Client: The target is 50S ribosomal protein L19 from Candidatus Rokubacteria bacterium.

Target sequence: MAKPKPEKKPATPATSRVLPMELKIGDRLVDETGEREVVGRPYTTAGGKNVRVRVQRIGEPGSRHLRTWGAHERISVKRTTAEEGKR

Starting minibinder sequence: GLVEQVIYNARMIDQPFGEIAQLKDLIIEVAEELRAVRRARRPDLAVARSKIAEIRQMAREIPDNSYEIGVYKRRILELLRRIERAVENGEFDN

Predicted structure:
């Protein structure tokens, strides 16, 4: 009978590939300039061809801005739950 | 106030669903955040300019599906220009 192996605590956010309309508040996007977090619901524009999402630098509400992708682009995100103390 | 007029004109866009409804709801949300910046003890003008830019981008994307929607869209864009000038002129506080 195989026992479950010790597993690492899932404290590290797993990277997922999602469509922009699947982004959720709290998702983290990483690029060369650092991490951004999703802070608003995605919306479509250009007749559904593009998606815009409000993002910010982690913990900096003053840095909120819109980010755009094509609606079918795949985006790598680190997804942790909203309980990261987000208010 | 000018920010409240943005909210008013966005609310006048009578679309309960779809892309236009999503855009107007977001415009209202960001305009409320902009109002909060104005009400702060020391308004952060860089934050205010960023929120103005967000609202402008969303408003530009409202399709002119009818004359009436186009009227509210253009009013919001004009109000944003006036708000932006108030920020530039040091007149953004309450």
């Amino acid at each position: 009978m195989a026992k479950p192996k010790p597993e690492k605590k899932p404290a590290t956010p797993a990277t997922s590939r999602v469509l922009p309309m699947e982004l959720k508040i709290g998702d983290r996007l990483v690029d060369e300039t650092g991490e951004r977090e999703v802070v608003g619901r995605p919306y479509t524009t250009a007749g559904g061809k593009n998606v815009r999402v409000r993002v910010q630098r982690i913990g900096e509400p003053g840095s909120r801005h819109l980010r755009t992708w094509g609606a079918h682009e795949r985006i790598s995100v680190k997804r942790t739950t909203a309980e990261e103390g987000k208010r | 106030g000018l920010v409240e007029q943005v909210i008013y004109n966005a609310r006048m866009i009578d679309q309960p669903f779809g892309e236009i409804a999503q855009l107007k709801d977001l415009i209202i949300e960001v305009a409320e955040e902009l109002r909060a910046v104005r009400r702060a003890r020391r308004p952060d003008l860089a934050v205010a300019r960023s929120k103005i830019a967000e609202i402008r981008q969303m408003a530009r994307e409202i399709p002119d599906n009818s004359y009436e929607i186009g009227v509210y869209k253009r009013r919001i864009l004009e109000l944003l220009r006036r708000i932006e000038r108030a920020v530039e002129n040091g007149e953004f506080d309450n």

All structures and binding effects here are computed predictions, not measurements.

How does L19 recognition change if the binder has V to S at position 47?

Consultant: Predicted recognition is essentially the same, so the starting design remains the running best. V47, on the binder's helix 3, rests against the target's G62, which the smaller serine only grazes. The binder's M58 also loses contact with the target's Y43, at no apparent cost.

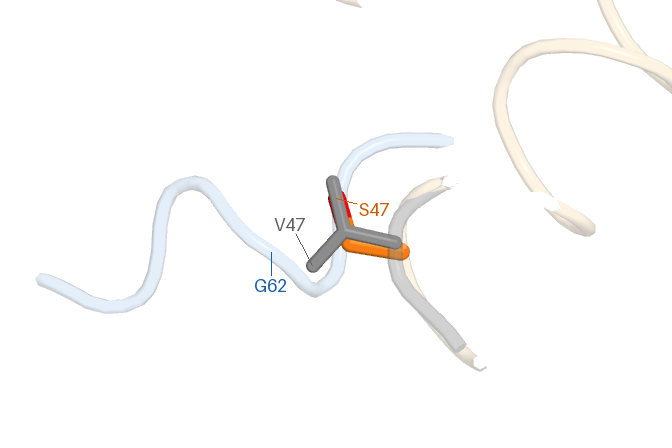
V to S at position 47 beside the target's G62, with the old side chain gray, the new one orange and the target blue. In every panel, a dashed line is a polar contact in that particular model; the discussion ignores those that don't recur across predictions.

Client: Does L to I at position 23 give better affinity than the running best has?

Consultant: Yes, better predicted affinity, and this becomes the running best. Either side chain on helix 2 lies against the target's Y43, so the contacts alone don't explain the gain. Isoleucine branches closer to the backbone and may fit the ring more snugly.

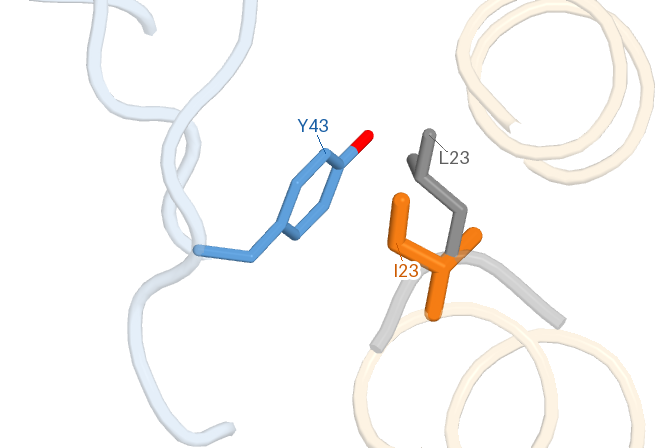
L to I at position 23, with the target's Y43.

Client: Is the variant with E to N at position 33 worth pursuing for binding?

Consultant: No, it is predicted to bind far worse. The binder's E33, on helix 2, forms salt bridges with the target's R54 and R64. With asparagine, no reliable bound arrangement emerges, probably because a shorter, neutral side chain cannot hold those arginines.

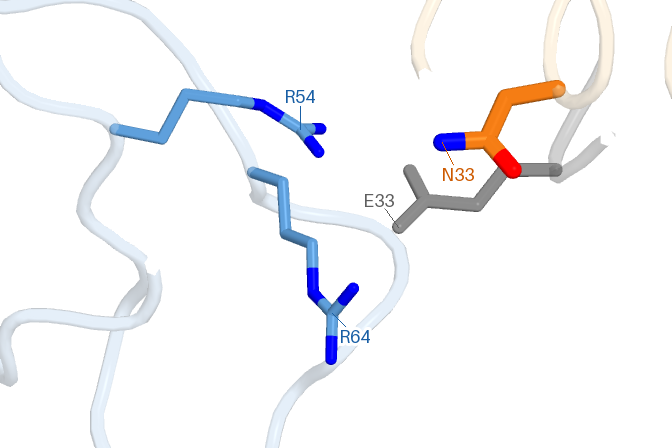
E to N at position 33, with the target's R54 and R64.

Client: True or false: combining E to A at position 33, E to Q at position 54 and M to I at position 58 would boost affinity.

Consultant: False; predicted affinity drops sharply, and the binder's placement becomes uncertain. In the running best, E33 and E54 pair with the target's R54, while M58 sits against the target's Y43 and L66. Removing the acids plausibly hurts, but this variant cannot apportion the blame.

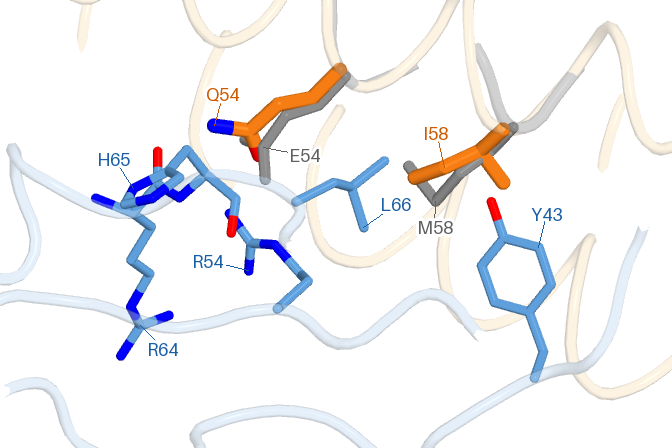
E to Q at position 54 and M to I at position 58, overlaid on the earlier pose near the target's Y43, R54 and L66.

Client: For my report, what is the expected effect of L to I at position 26, E to K at position 54 and E to Q at position 61 together?

Consultant: They are expected to diminish binding greatly, leaving no trustworthy complex. The binder's L26 normally touches the target's Y43, and its E54 and E61 pair with the target's R54 and R52, respectively. Reversing one charge and erasing another likely suits those arginines poorly, though no replacement is isolated here.

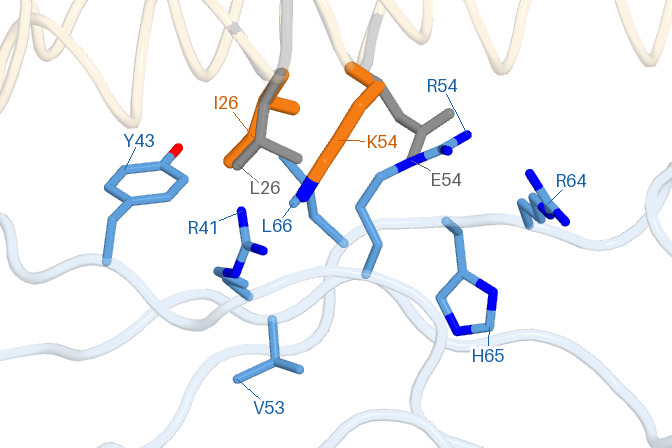
E to K at position 54 and L to I at position 26, overlaid on the earlier pose near the target's Y43, R54 and H65.

Client: If E to D at position 61 were the only difference from the running best, would binding remain the same?

Consultant: No, predicted binding would increase greatly, and this becomes the running best, with I23 retained. On helix 3, E61 hydrogen-bonds to the target's Y43, leans on T45 and R52, and forms a salt bridge with R52. Aspartate keeps all that, adding a hydrogen bond to T45 and packing against Y43. The shorter acid seems to seat the same charge more precisely.

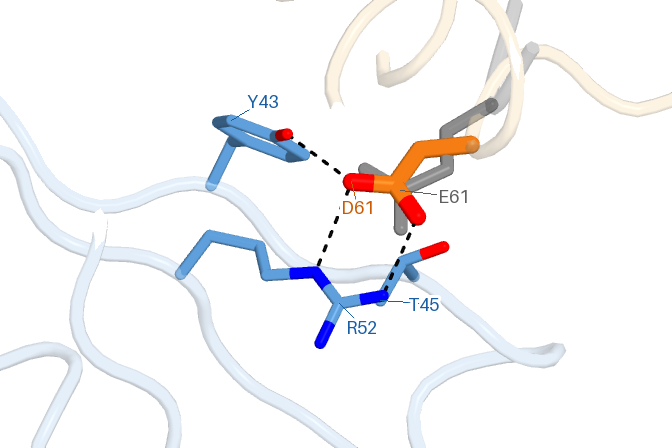
E to D at position 61, with the target's Y43, T45 and R52.

Client: Help me understand how E to Q at position 54 affects recognition.

Consultant: Recognition is predicted to suffer, so E54 stays on helix 3. Glutamine preserves contact with the target's H65 and hydrogen-bonds to its R54 and the backbone of R64, but the salt bridge to R54 is gone. Neutral hydrogen bonds apparently don't make up for the charge pairing.

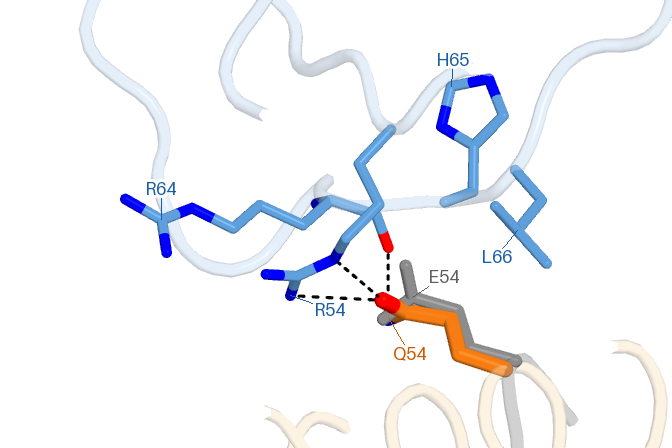
E to Q at position 54, with the target's R54, R64, H65 and L66.

Client: Does M to W at position 58 improve affinity over the running best?

Consultant: No, computed affinity is far poorer, with no dependable docking. The binder's M58, on helix 3, nestles among the target's Y43, R54 and L66. A bulky, rigid tryptophan probably cannot fit where flexible methionine does.

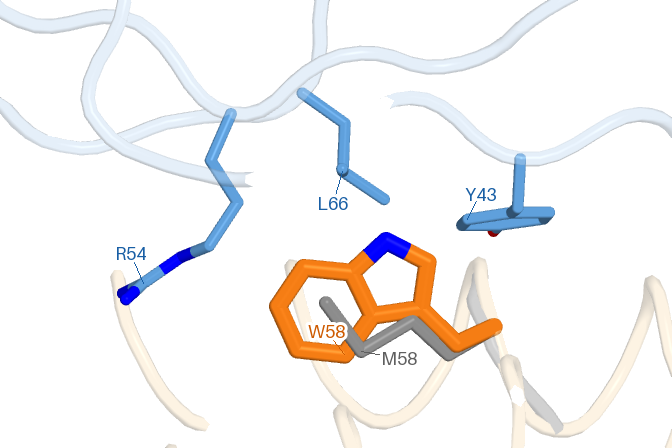
M to W at position 58, overlaid on the earlier pose with the target's Y43, R54 and L66.

Client: Is M to K at position 58 worth pursuing?

Consultant: No, it is predicted to bind far worse, again without a convincing complex. Lysine is flexible like methionine, but would bring a positive charge beside the target's hydrophobic L66 and positive R54. This spot appears to need nonpolar character as well as a suitable shape.

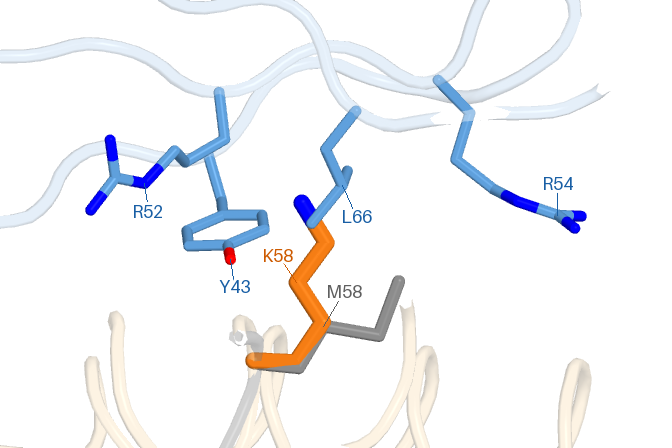
M to K at position 58, overlaid on the earlier pose with the target's Y43, R52, R54 and L66.

Client: True or false: E to D at position 33 would raise affinity.

Consultant: False; modelled affinity falls steeply. Aspartate keeps the charge, yet loses the salt bridges to the target's R54 and R64 and finds no lasting partner. Taken with the asparagine variant, this suggests the position needs glutamate's reach.

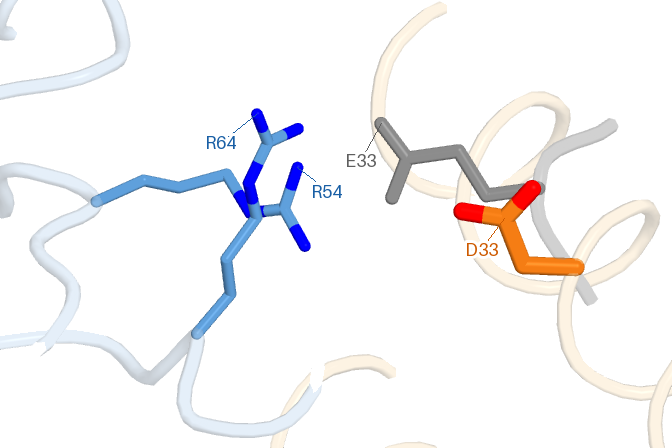
E to D at position 33, with the target's R54 and R64.

Client: In brief, what should I expect from E to S at position 19, Q to T at position 22 and L to K at position 45 together?

Consultant: They are expected to enhance binding, and all three enter the running best. On helix 2, E19 touches and hydrogen-bonds to the target's T44; serine gives up the packing but bonds to both its side chain and backbone. Q22 only skims the target's R41, P42 and Y43, whereas threonine settles against R41 and Y43. Position 45, on helix 3, has no stable target contact either way, and the binder's V30 loosens from the target's R54. A closer fit at 19 and 22 is plausible, but no single replacement can take the credit.

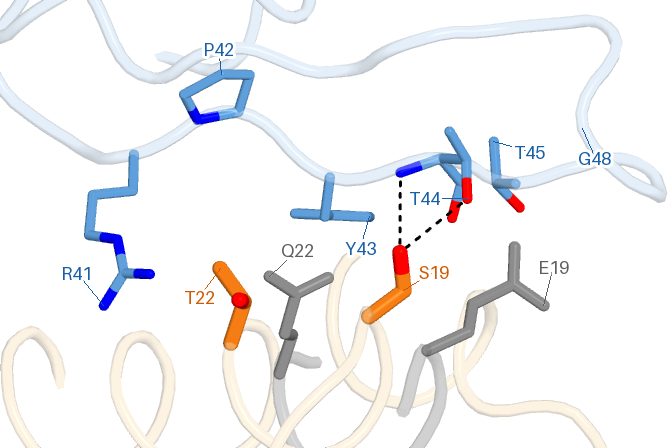
Q to T at position 22 and E to S at position 19, with the target's R41, P42, Y43 and T44.

Client: With E to Y at position 68 as the only difference, would binding stay the same?

Consultant: Yes, it is predicted to stay about the same, so the replacement is not kept. This position is on the binder's helix 4, where neither residue engages the target.

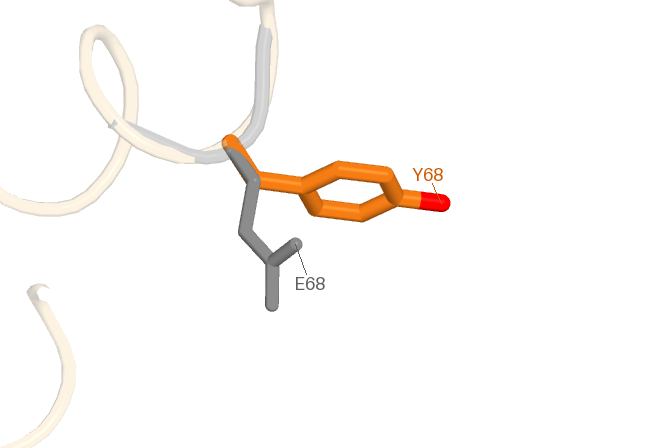
E to Y at position 68, with no target residue near enough to draw.

Client: What does V to D at position 30 do to recognition?

Consultant: Predicted recognition suffers. V30, on helix 2, only brushes the target's R54, while aspartate forms salt bridges with R54 and R64. However, the binder's E33 loses its bridge to R54, and its E54 leaves the target's H65. New contacts from the binder's S19 to the target's Y43, and from its D25 to the target's R41, don't compensate. The added acid may compete with E33 and disturb a better arrangement.

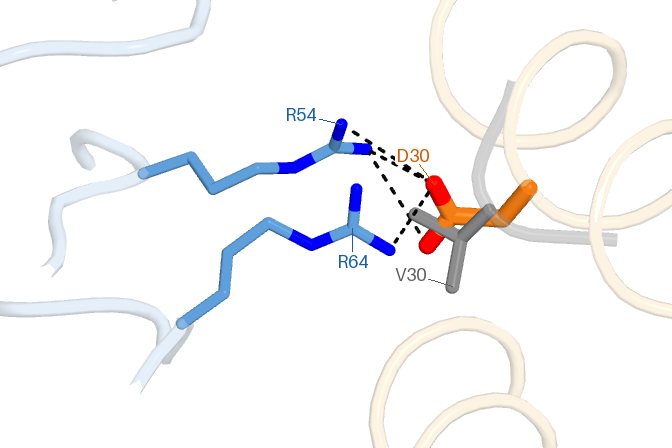
V to D at position 30, with the target's R54 and R64.

Client: Does K to Q at position 51 give better affinity than the running best?

Consultant: No, predicted affinity is about equal, so K51 stays. This helix 3 lysine lies near the target's similarly charged R54, while glutamine makes no persistent contact. The binder's V30 and M58 regain packing on the target's R54 and Y43, respectively. These changes look helpful, so the contacts don't explain the level result.

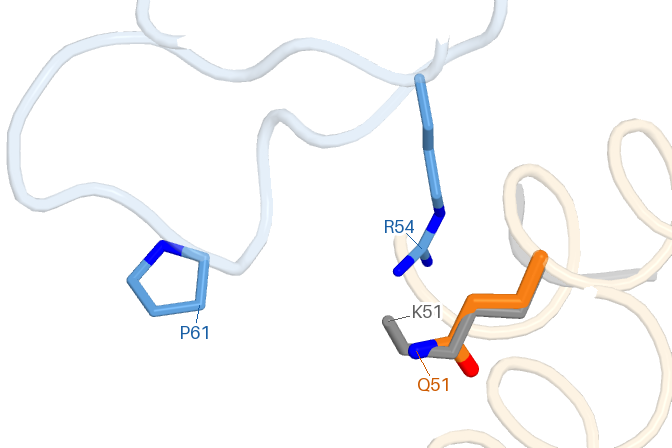
K to Q at position 51, with the target's R54 and P61.

Client: Is the variant with V to I at position 30 worth pursuing?

Consultant: Not for binding, which is predicted to be essentially unchanged, so V30 stays. Isoleucine turns a glancing contact with the target's R54 into fuller packing, and the binder's M58 meets the target's Y43. Extra nonpolar contact here seems to add little.

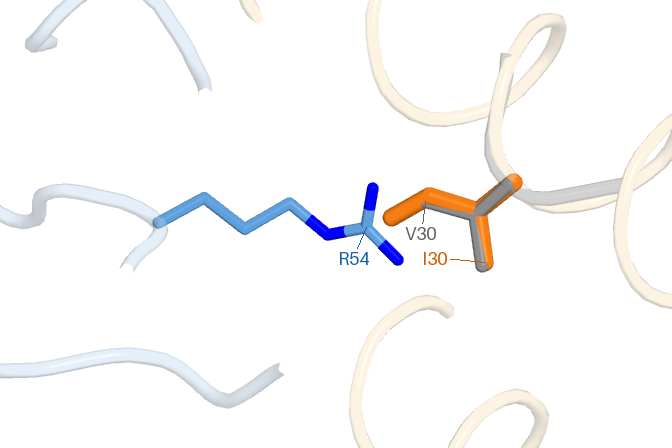
V to I at position 30, with the target's R54.

Client: True or false: D to Q at position 61 would boost affinity.

Consultant: False; computed affinity goes down a long way. Glutamine merely rests on the target's T45, giving up the hydrogen bonds to Y43 and T45, the salt bridge to R52 and the packing on Y43 and R52. Being longer and neutral, it likely misses on both geometry and charge.

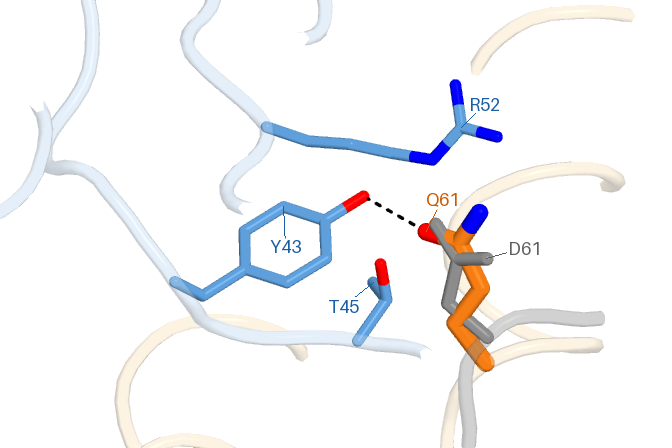
D to Q at position 61, with the target's Y43, T45 and R52.

Client: What is the short answer on E to L at position 29?

Consultant: It is expected to have no appreciable effect on binding and is not carried forward. Acidic or hydrophobic, this helix 2 side chain hardly reaches the target's R54, which suggests a peripheral position.

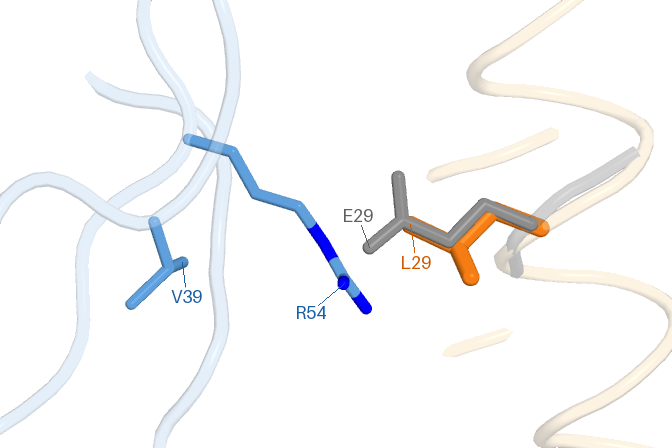
E to L at position 29, with the target's V39 and R54.

Client: If only E to K at position 54 differed from the running best, would binding remain the same?

Consultant: No, predicted binding would decrease greatly, and the binder cannot be placed with confidence. Its E54 pairs with the target's R54 and lies against H65; lysine would presumably repel that arginine. This fits the glutamate-to-glutamine result, where just removing the charge costs less.

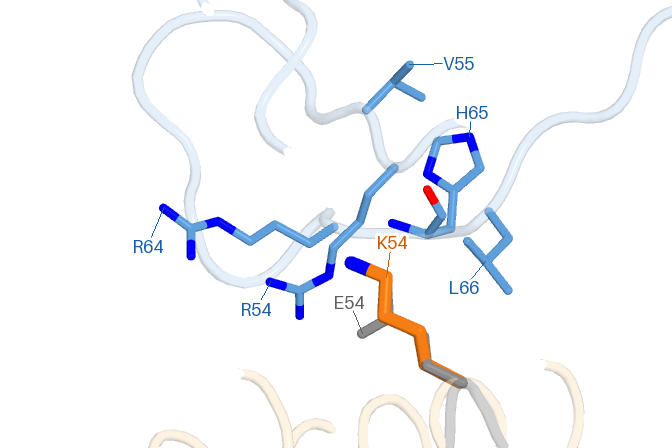
E to K at position 54, overlaid on the earlier pose near the target's R54, R64 and H65.

Client: Which design is best overall?

Consultant: The one carrying E to S at position 19, Q to T at position 22, L to I at position 23, L to K at position 45 and E to D at position 61. It is predicted to bind far better than the start, with a confidently modelled interface.

Its sequence is: GLVEQVIYNARMIDQPFGSIATIKDLIIEVAEELRAVRRARRPDKAVARSKIAEIRQMARDIPDNSYEIGVYKRRILELLRRIERAVENGEFDN

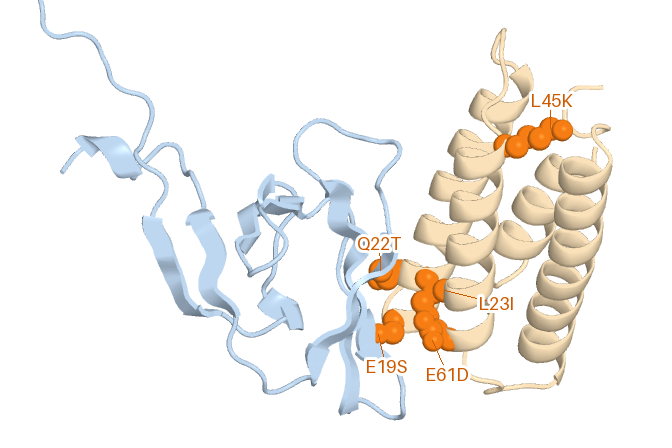
The whole final complex, with the target pale blue, the binder pale orange and side chains that differ from the start as orange spheres.

Client: What does this target want from a binder?

Consultant: The predictions favor acids of well-matched length facing its arginines. At binder position 61, that means a short aspartate engaging the target's Y43, T45 and R52. At 33, it means a longer glutamate reaching the target's R54 and R64, and at 54 another glutamate for the target's R54.

They also favor nonpolar packing, with the binder's I23 and L26 on the target's Y43, and its M58 joining Q57 against the target's L66. Small polar residues at binder positions 19 and 22 look suitable, though they are supported only as a group with K45.

The predictions argue against neutralizing the key acids, shortening E33, reversing the charge at 54, adding an acid at 30, or putting a bulky ring or positive charge at 58. The replacements tried at binder positions 29, 47, 51 and 68 make little predicted difference.